# Nanobody substitutions at the interface with a bacterial DUF1638 domain-containing protein

Target, a bacterial DUF1638 domain-containing protein: MTESGPCPPTLVVCSVFAAEVEALWQIHWPALRIRVVRSMLHVCPARLGEQLEAIVEEERRSGRGVVLVYGDCYVGMRQLAAQPGVVLTKGANCAELLLGRERYRRDARDGAYFLLPEWAQRGERFFAHELGLDRANARGLMGDLHRLIVYLDTGMLPVPQEKLRAIADYCGLPWESRATPLDCLHSAISEALGRLDESVIAG

Starting nanobody (numbered sequentially along the chain, as is the target): QVQLVESGGGLVRTGGSLRLSCAASGSINRDHIFKWYRQAPGLQREWIATIIGGDRAKYASSVEGRFTGSRENEETVYLYLNNLEPEDTAVYYCEVLNIRRNLFYWGQGTQVTVSS

In silico complex, binder last:
Amino acid sequence: MTESGPCPPTLVVCSVFAAEVEALWQIHWPALRIRVVRSMLHVCPARLGEQLEAIVEEERRSGRGVVLVYGDCYVGMRQLAAQPGVVLTKGANCAELLLGRERYRRDARDGAYFLLPEWAQRGERFFAHELGLDRANARGLMGDLHRLIVYLDTGMLPVPQEKLRAIADYCGLPWESRATPLDCLHSAISEALGRLDESVIAG
Amino acid sequence: QVQLVESGGGLVRTGGSLRLSCAASGSINRDHIFKWYRQAPGLQREWIATIIGGDRAKYASSVEGRFTGSRENEETVYLYLNNLEPEDTAVYYCEVLNIRRNLFYWGQGTQVTVSS
């Protein structure tokens, strides 16, 4: 049987919240394609840009629309999303996508450093390896910019108490876990899908 | 309001298998996902699995490869326990999470006892 109509769009997702997006995808949009991009590039935005550009080109050549489930994560992101059939979710970063604009801005103003579950699983190695900060530099920088580490507990995995304690000690900050419903992430993806569909109608 | 009932526990010999069930009732919907925990006497409750949908699941390292979770429908999940050992003796609990609301409900548990 040949498939009729346009190909379903692809969600292109950062691995840092892939589990959360995959759960929403399976429940609400199981007909869409999903592609997860490995989050190894926190300090190398050019490598992220290259990977995303290649994926977008591949999907577009295949006639598929693309929703980038990302914040404004590198300098080329807006230009990448300006292409026909490509839409970027609205949010500055992954934490804002999870928390929504109001909660993100309020908690950041109060000194929160947001820690996603995938980052927390790496323990203090996240700071040492991924960010390149030894203990002294991490303590100095984190103390200058933040008042506490906020773990975003989506409920999908257990709260990694020992790893969070180790991260907190490494950074010299207290930590807490905050419940993080996925309704804002669901809304951000839905809104982006709606914009993709509207471009087809208008076009 | 969600109510959960676990079943399928029992006494089994080392190397044996069991199938646990978790049945949900009440205000269950598609945004609910199921998790399995266990608690051995004198120990803290241990997460074992999060069942995202169909046969997609994440497992604790202590049970990966031996336990398999699956979701039959919106209201029912299973946990298949294979190659059971005495260390698997515990009360097994089902938890349901509404992922969009971050709301949790627990069952009463079902006893699994593995004899030598």

All structures and binding effects here were predicted computationally, so experiments might show something different.

## Contacts across the CDR loops

The variant G53S/I99V was predicted to bind more weakly than its parent, the starting nanobody, and had no reliable modelled pose. Binder G53 had grazed target Q26, while I99 lay against target L182 and formed a backbone hydrogen bond with it. Either added bulk at 53 or a shorter side chain at 99 could have been responsible.

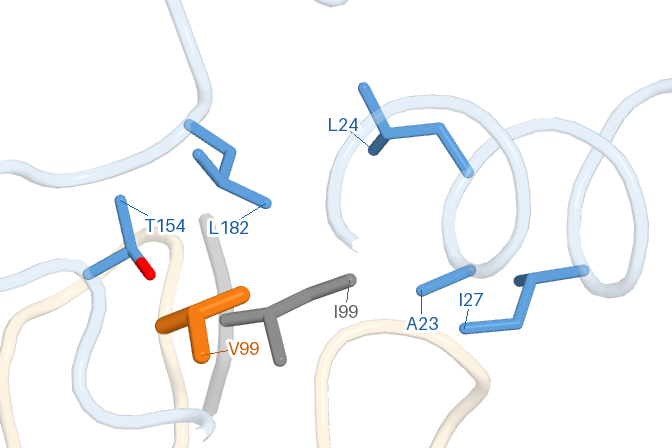
I99V overlaid on the parent's pose near target L24, I27 and L182, with the old side chain gray, the new one orange and target residues blue. Each close-up shows one of several predicted models, with close polar atoms joined by dashes; a bond that most other predictions lack is treated as absent in the text.

R100P with N102W was predicted to impair binding and left the pose uncertain. Binder R100 had contacted target L24, D183 and H186, and N102 had hydrogen-bonded to the backbone of target D153 and T154. Proline may have distorted CDR3, or tryptophan may have been too large.

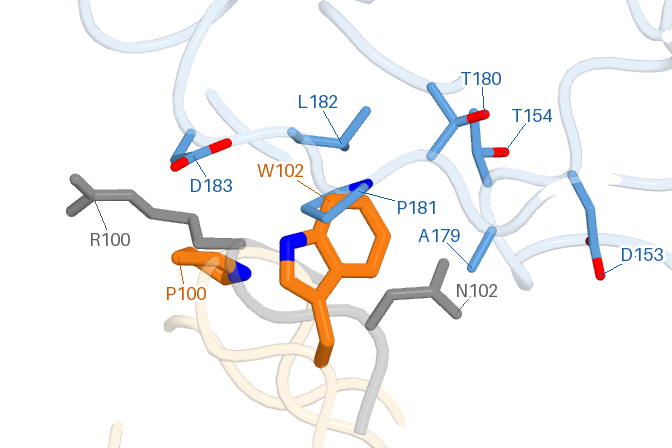
N102W and R100P overlaid on the parent's pose near target D153, T154, P181 and D183.

In CDR1, R30Y/D31N was also predicted to bind more weakly. Both original residues had hydrogen-bonded to target H28, and R30 also rested against target I27. Disrupting this polar pair was a plausible cause, although the variant could not be placed reliably.

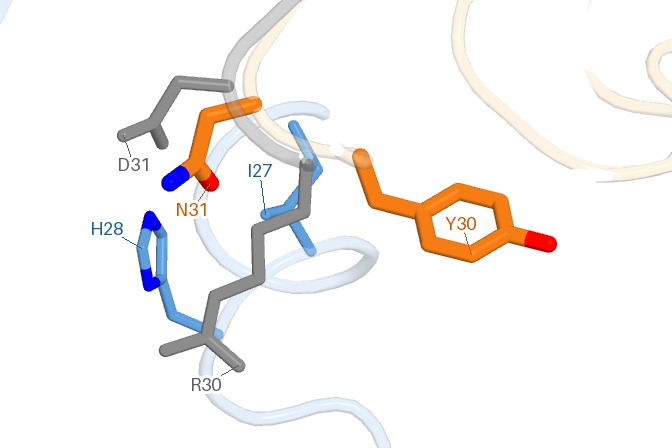
R30Y and D31N overlaid on the parent's pose beside target I27 and H28.

## CDR2 and its neighbours

T50I together with R56F was predicted to improve binding. Binder position 50 exchanged a hydrogen bond to the backbone of target M156 for side-chain packing with that residue, and position 56 exchanged a salt bridge with target E22 for contact with target Q26. Binder I52 shifted from M156 toward target Q26 and I27, while binder I33 gained contact with M156. Nonpolar packing apparently outweighed the lost polar bonds, and this variant became the parent.

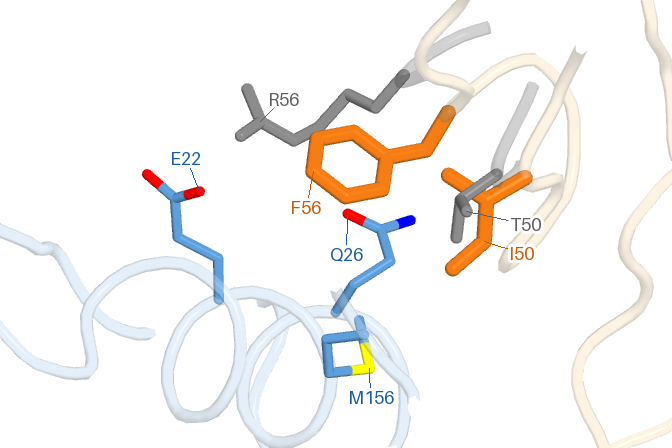
R56F and T50I with target E22, Q26 and M156.

Combining R30E with the reversion I50T gave a variant predicted to bind much more weakly, with no dependable pose. Binder R30 had lain against target I27, and I50 against target M156. Charge reversal at 30 or a more polar neighbour for the methionine could each have contributed.

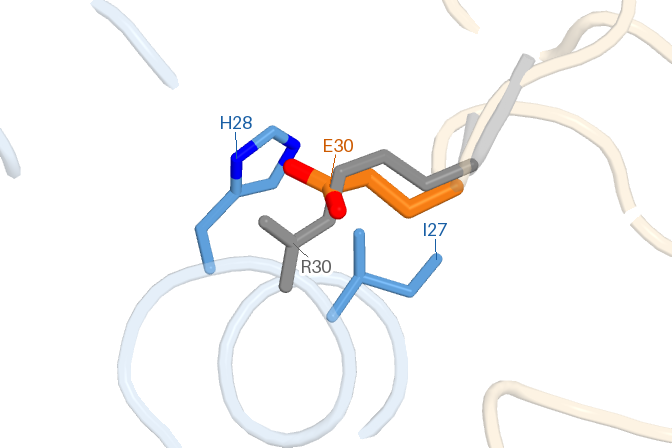
R30E overlaid on the parent's pose near target I27 and H28.

I52L/K58S was predicted to impair binding greatly, and its placement was unresolved. Binder I52 had fitted against target A23, Q26 and I27, and K58 formed a salt bridge with target E22 in this parent. Leucine branches differently from isoleucine, while serine is uncharged and probably too short to reach E22.

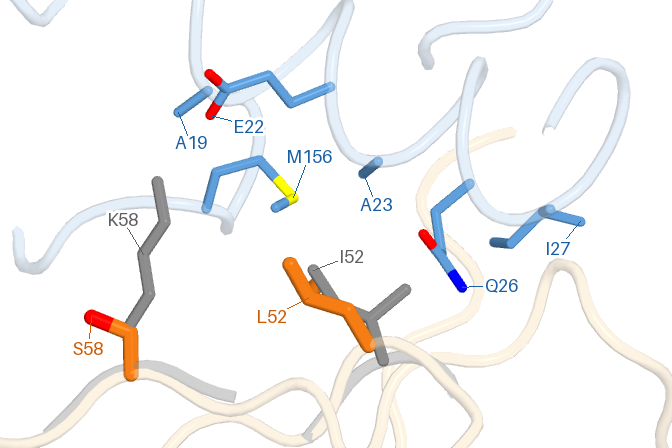
I52L and K58S overlaid on the parent's pose near target E22, A23, Q26 and I27.

## Binder positions 35 and 101

The K35S/R101K variant was predicted to bind far more weakly and lacked a credible pose. Binder K35 had donated a hydrogen bond to the backbone of target G155, a distance serine was unlikely to span. Binder R101 had only brushed target P181.

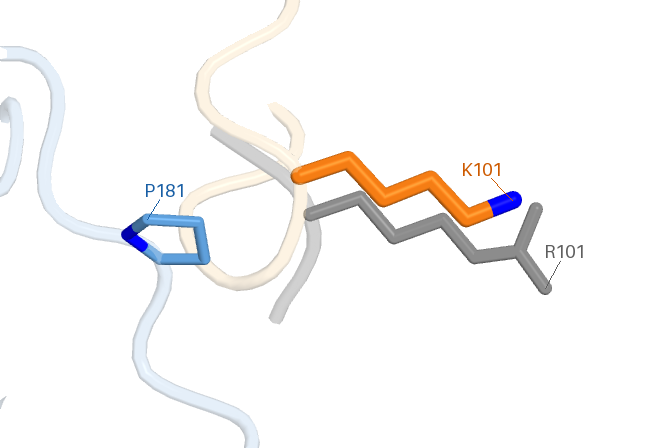
R101K overlaid on the parent's pose beside target P181.

K35L with R101Q was likewise predicted to impair binding severely, again leaving the pose uncertain. Leucine's side chain cannot donate a hydrogen bond to target G155. Loss of the lysine was the simplest explanation for both variants, but each also removed R101.

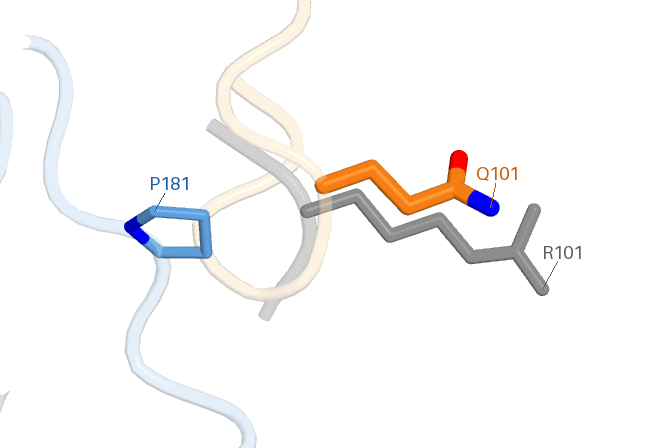
R101Q overlaid on the parent's pose beside target P181.

## The target helices around E22 and H186

With K58Y and R100K, the nanobody was predicted to bind much more tightly. Binder Y58 replaced the salt bridge to target E22 with a hydrogen bond. K100 kept contact with target D183 and H186 and reached target H28, although the backbone hydrogen bond to D183 disappeared. Contacts of binder I33 with target M156 and binder I99 with target A23 were also lost, so the contacts did not readily explain so large a gain. Both substitutions were carried forward.

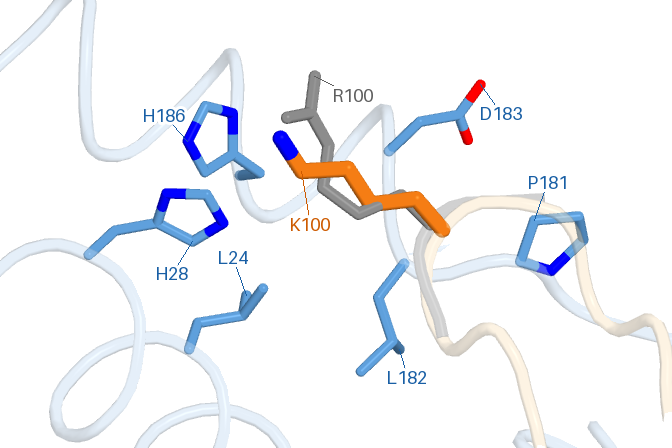
R100K with target H28, D183 and H186.

F56L/K100T was predicted to bind more weakly than this new parent. Binder L56 retained target E22 and Q26 but lost W25, while T100 retained target D183 but lost H28 and H186. Both smaller side chains covered less of the target, which probably accounted for the decline.

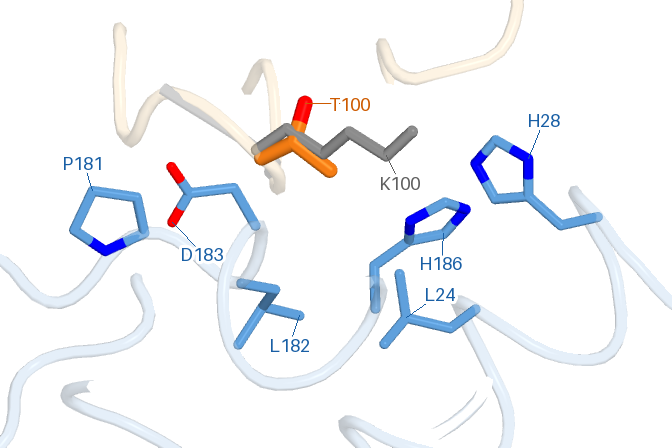
K100T with target H28, D183 and H186.

F56Y paired with R101F was predicted to impair binding. Binder Y56 preserved the ring's contacts with target E22, W25 and Q26 and added a hydrogen bond to E22. Binder I33 regained target M156, and position 101 still only grazed target P181. These contacts did not explain the outcome.

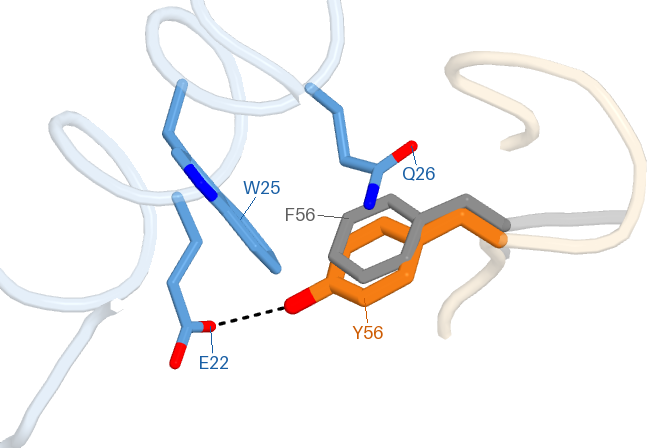
F56Y with target E22, W25 and Q26.

## Binder isoleucines and G53

The substitutions I33L and I99F were predicted to impair binding sharply, and no reliable pose emerged. Binder I33 had made marginal contact with target I27 and M156, whereas I99 sat against target L24 and L182 and hydrogen-bonded to the L182 backbone. A rigid ring may have crowded that site, though I33L could also have contributed.

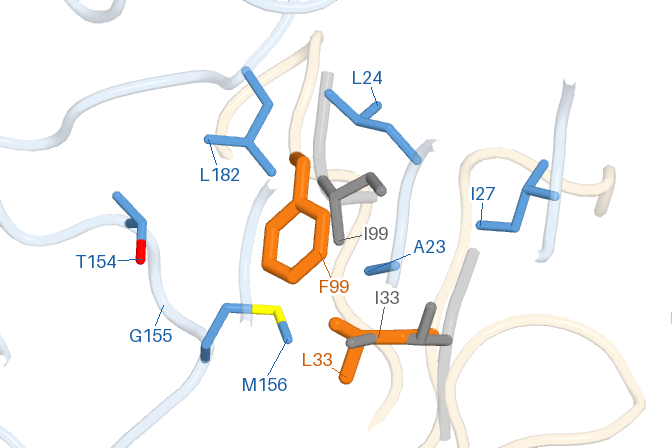
I99F and I33L overlaid on the parent's pose near target L24, I27, M156 and L182.

I52T/G53T was predicted to bind much more weakly and could not be positioned with confidence. Threonine offered less nonpolar surface than binder I52 for target A23, Q26 and I27. At 53 it added a branched side chain near target Q26, possibly restricting the loop.

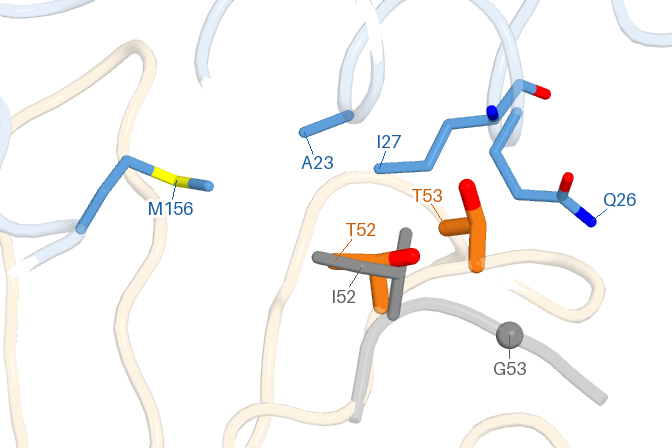
I52T and G53T overlaid on the parent's pose near target A23, Q26 and I27.

G53D with R101K also gave a variant predicted to bind far more weakly, with an unresolved pose. The original residues had only skimmed target Q26 and P181, respectively. Serine, threonine and aspartate at 53 had all accompanied predicted losses, suggesting a need for glycine's small size or flexibility, but none was tested alone.

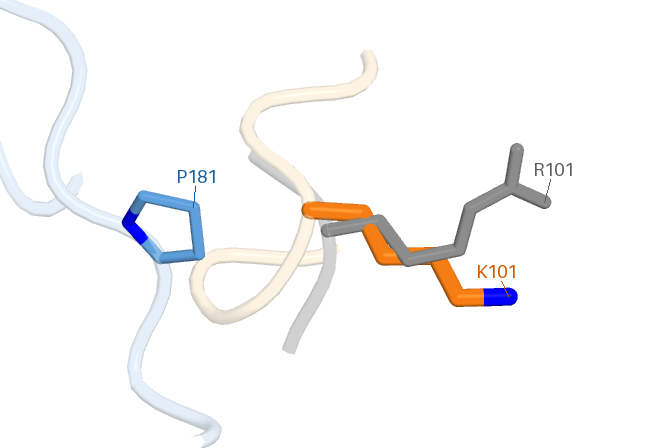
R101K overlaid on the parent's pose next to target P181.

## Polar contacts at target H28, E22 and D153

The pair D31E/Y58R was predicted to impair binding substantially. Binder R58 formed a salt bridge with target E22 and touched target A19, but E31 merely rested against target H28, without the aspartate's hydrogen bond. Binder R30 traded its H28 bond for one to the target I27 backbone, binder W47 lost target L157, and binder N102 lost its bond to target T154. New packing by binder I33 and I99 apparently did not compensate for this wider rearrangement.

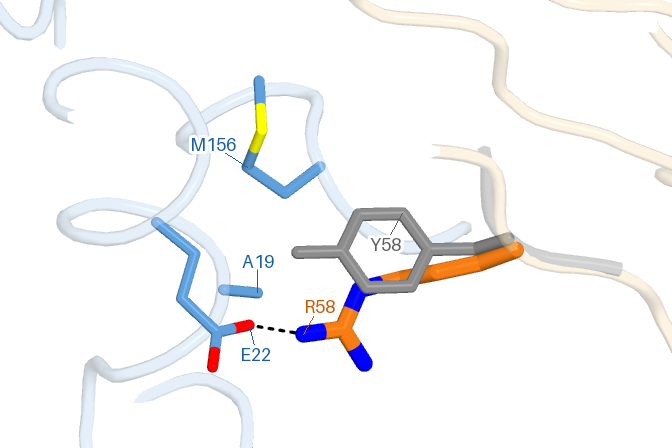
Y58R with target A19, E22 and M156.

A variant carrying N102Y and F104I was predicted to bind more tightly. Binder N102 had hydrogen-bonded to the backbone of target D153 and T154. Y102 bonded to D153, kept the contacts with target A179 and P181, and spread its ring over target D153, T154 and G155. Position 104 had no persistent target contact before or after, making the tyrosine the likelier cause, although it was not isolated. This variant became the parent.

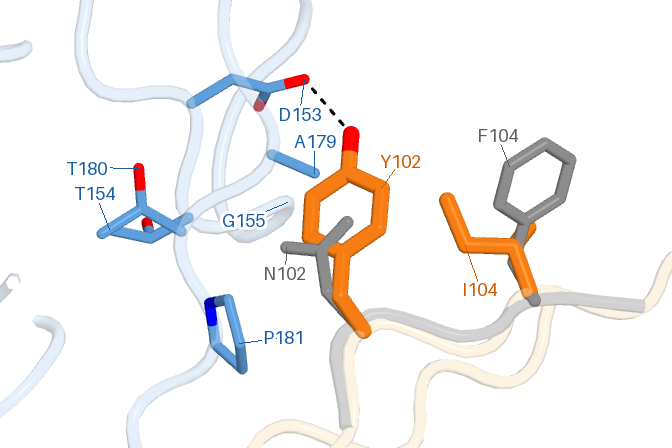
N102Y and F104I with target D153, T154, G155, A179 and P181.

R30Y/Y58I was predicted to bind much more weakly, and its pose was unreliable. Binder R30 had contacted target I27 and hydrogen-bonded to target H28, while Y58 had contacted target A19 and hydrogen-bonded to target E22. Isoleucine could not supply the latter bond, and tyrosine at 30 may have suited H28 poorly.

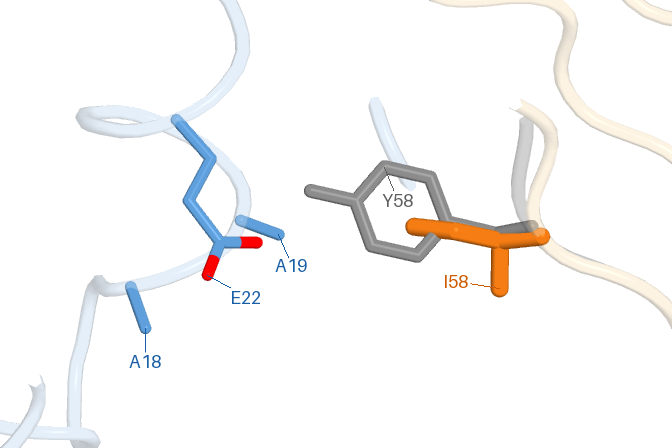
Y58I overlaid on the parent's pose near target A18, A19 and E22.

R30W with I33L was predicted to impair binding. Binder W30 lost the hydrogen bond to target H28 and only brushed target I27, and L33 made just glancing contact with target A23, I27 and M156. Binder I52 also lost target I27, and F56 lost target W25, suggesting a looser fit along that helix.

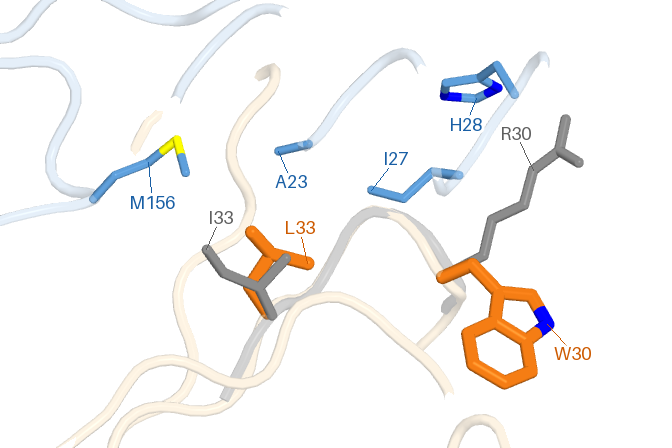
I33L and R30W with target A23, I27, H28 and M156.

## What the predictions favored at this interface

The best design carried T50I, R56F, K58Y, R100K, N102Y and F104I. It had a confidently modelled interface and was predicted to bind much more tightly than the starting nanobody.

Final sequence: QVQLVESGGGLVRTGGSLRLSCAASGSINRDHIFKWYRQAPGLQREWIAIIIGGDFAYYASSVEGRFTGSRENEETVYLYLNNLEPEDTAVYYCEVLNIKRYLIYWGQGTQVTVSS

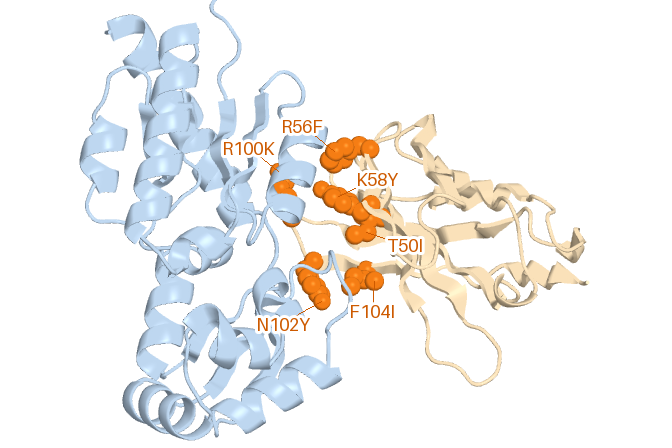
The final complex, with the target pale blue, the binder pale orange and the side chains that differ from the start shown as orange spheres.

Because substitutions came in pairs, preferences at single positions remained inferences. Along the target's A19–H28 helix, the predictions favored isoleucine at binder 52, phenylalanine at 56 and a hydrogen-bonding tyrosine at 58, with R30 and D31 as polar partners for target H28.

At the target's D153–P158 segment, they favored nonpolar I33 and I50 against M156, K35 as a donor to the backbone, and Y102 bridging to target A179 and P181. Binder W47 and L97 also covered this segment but were never varied. Around target L182–H186, the preferred residues were I99, with its aliphatic side chain and backbone hydrogen bond, and the long, positively charged K100.

The predictions argued against replacing binder G53, K35 or R101, reshaping the isoleucines at 33, 52 and 99, shrinking 56 or 100, and placing aromatic or acidic residues at 30. Added hydrogen bonds or salt bridges to target E22 did not by themselves ensure tighter predicted binding.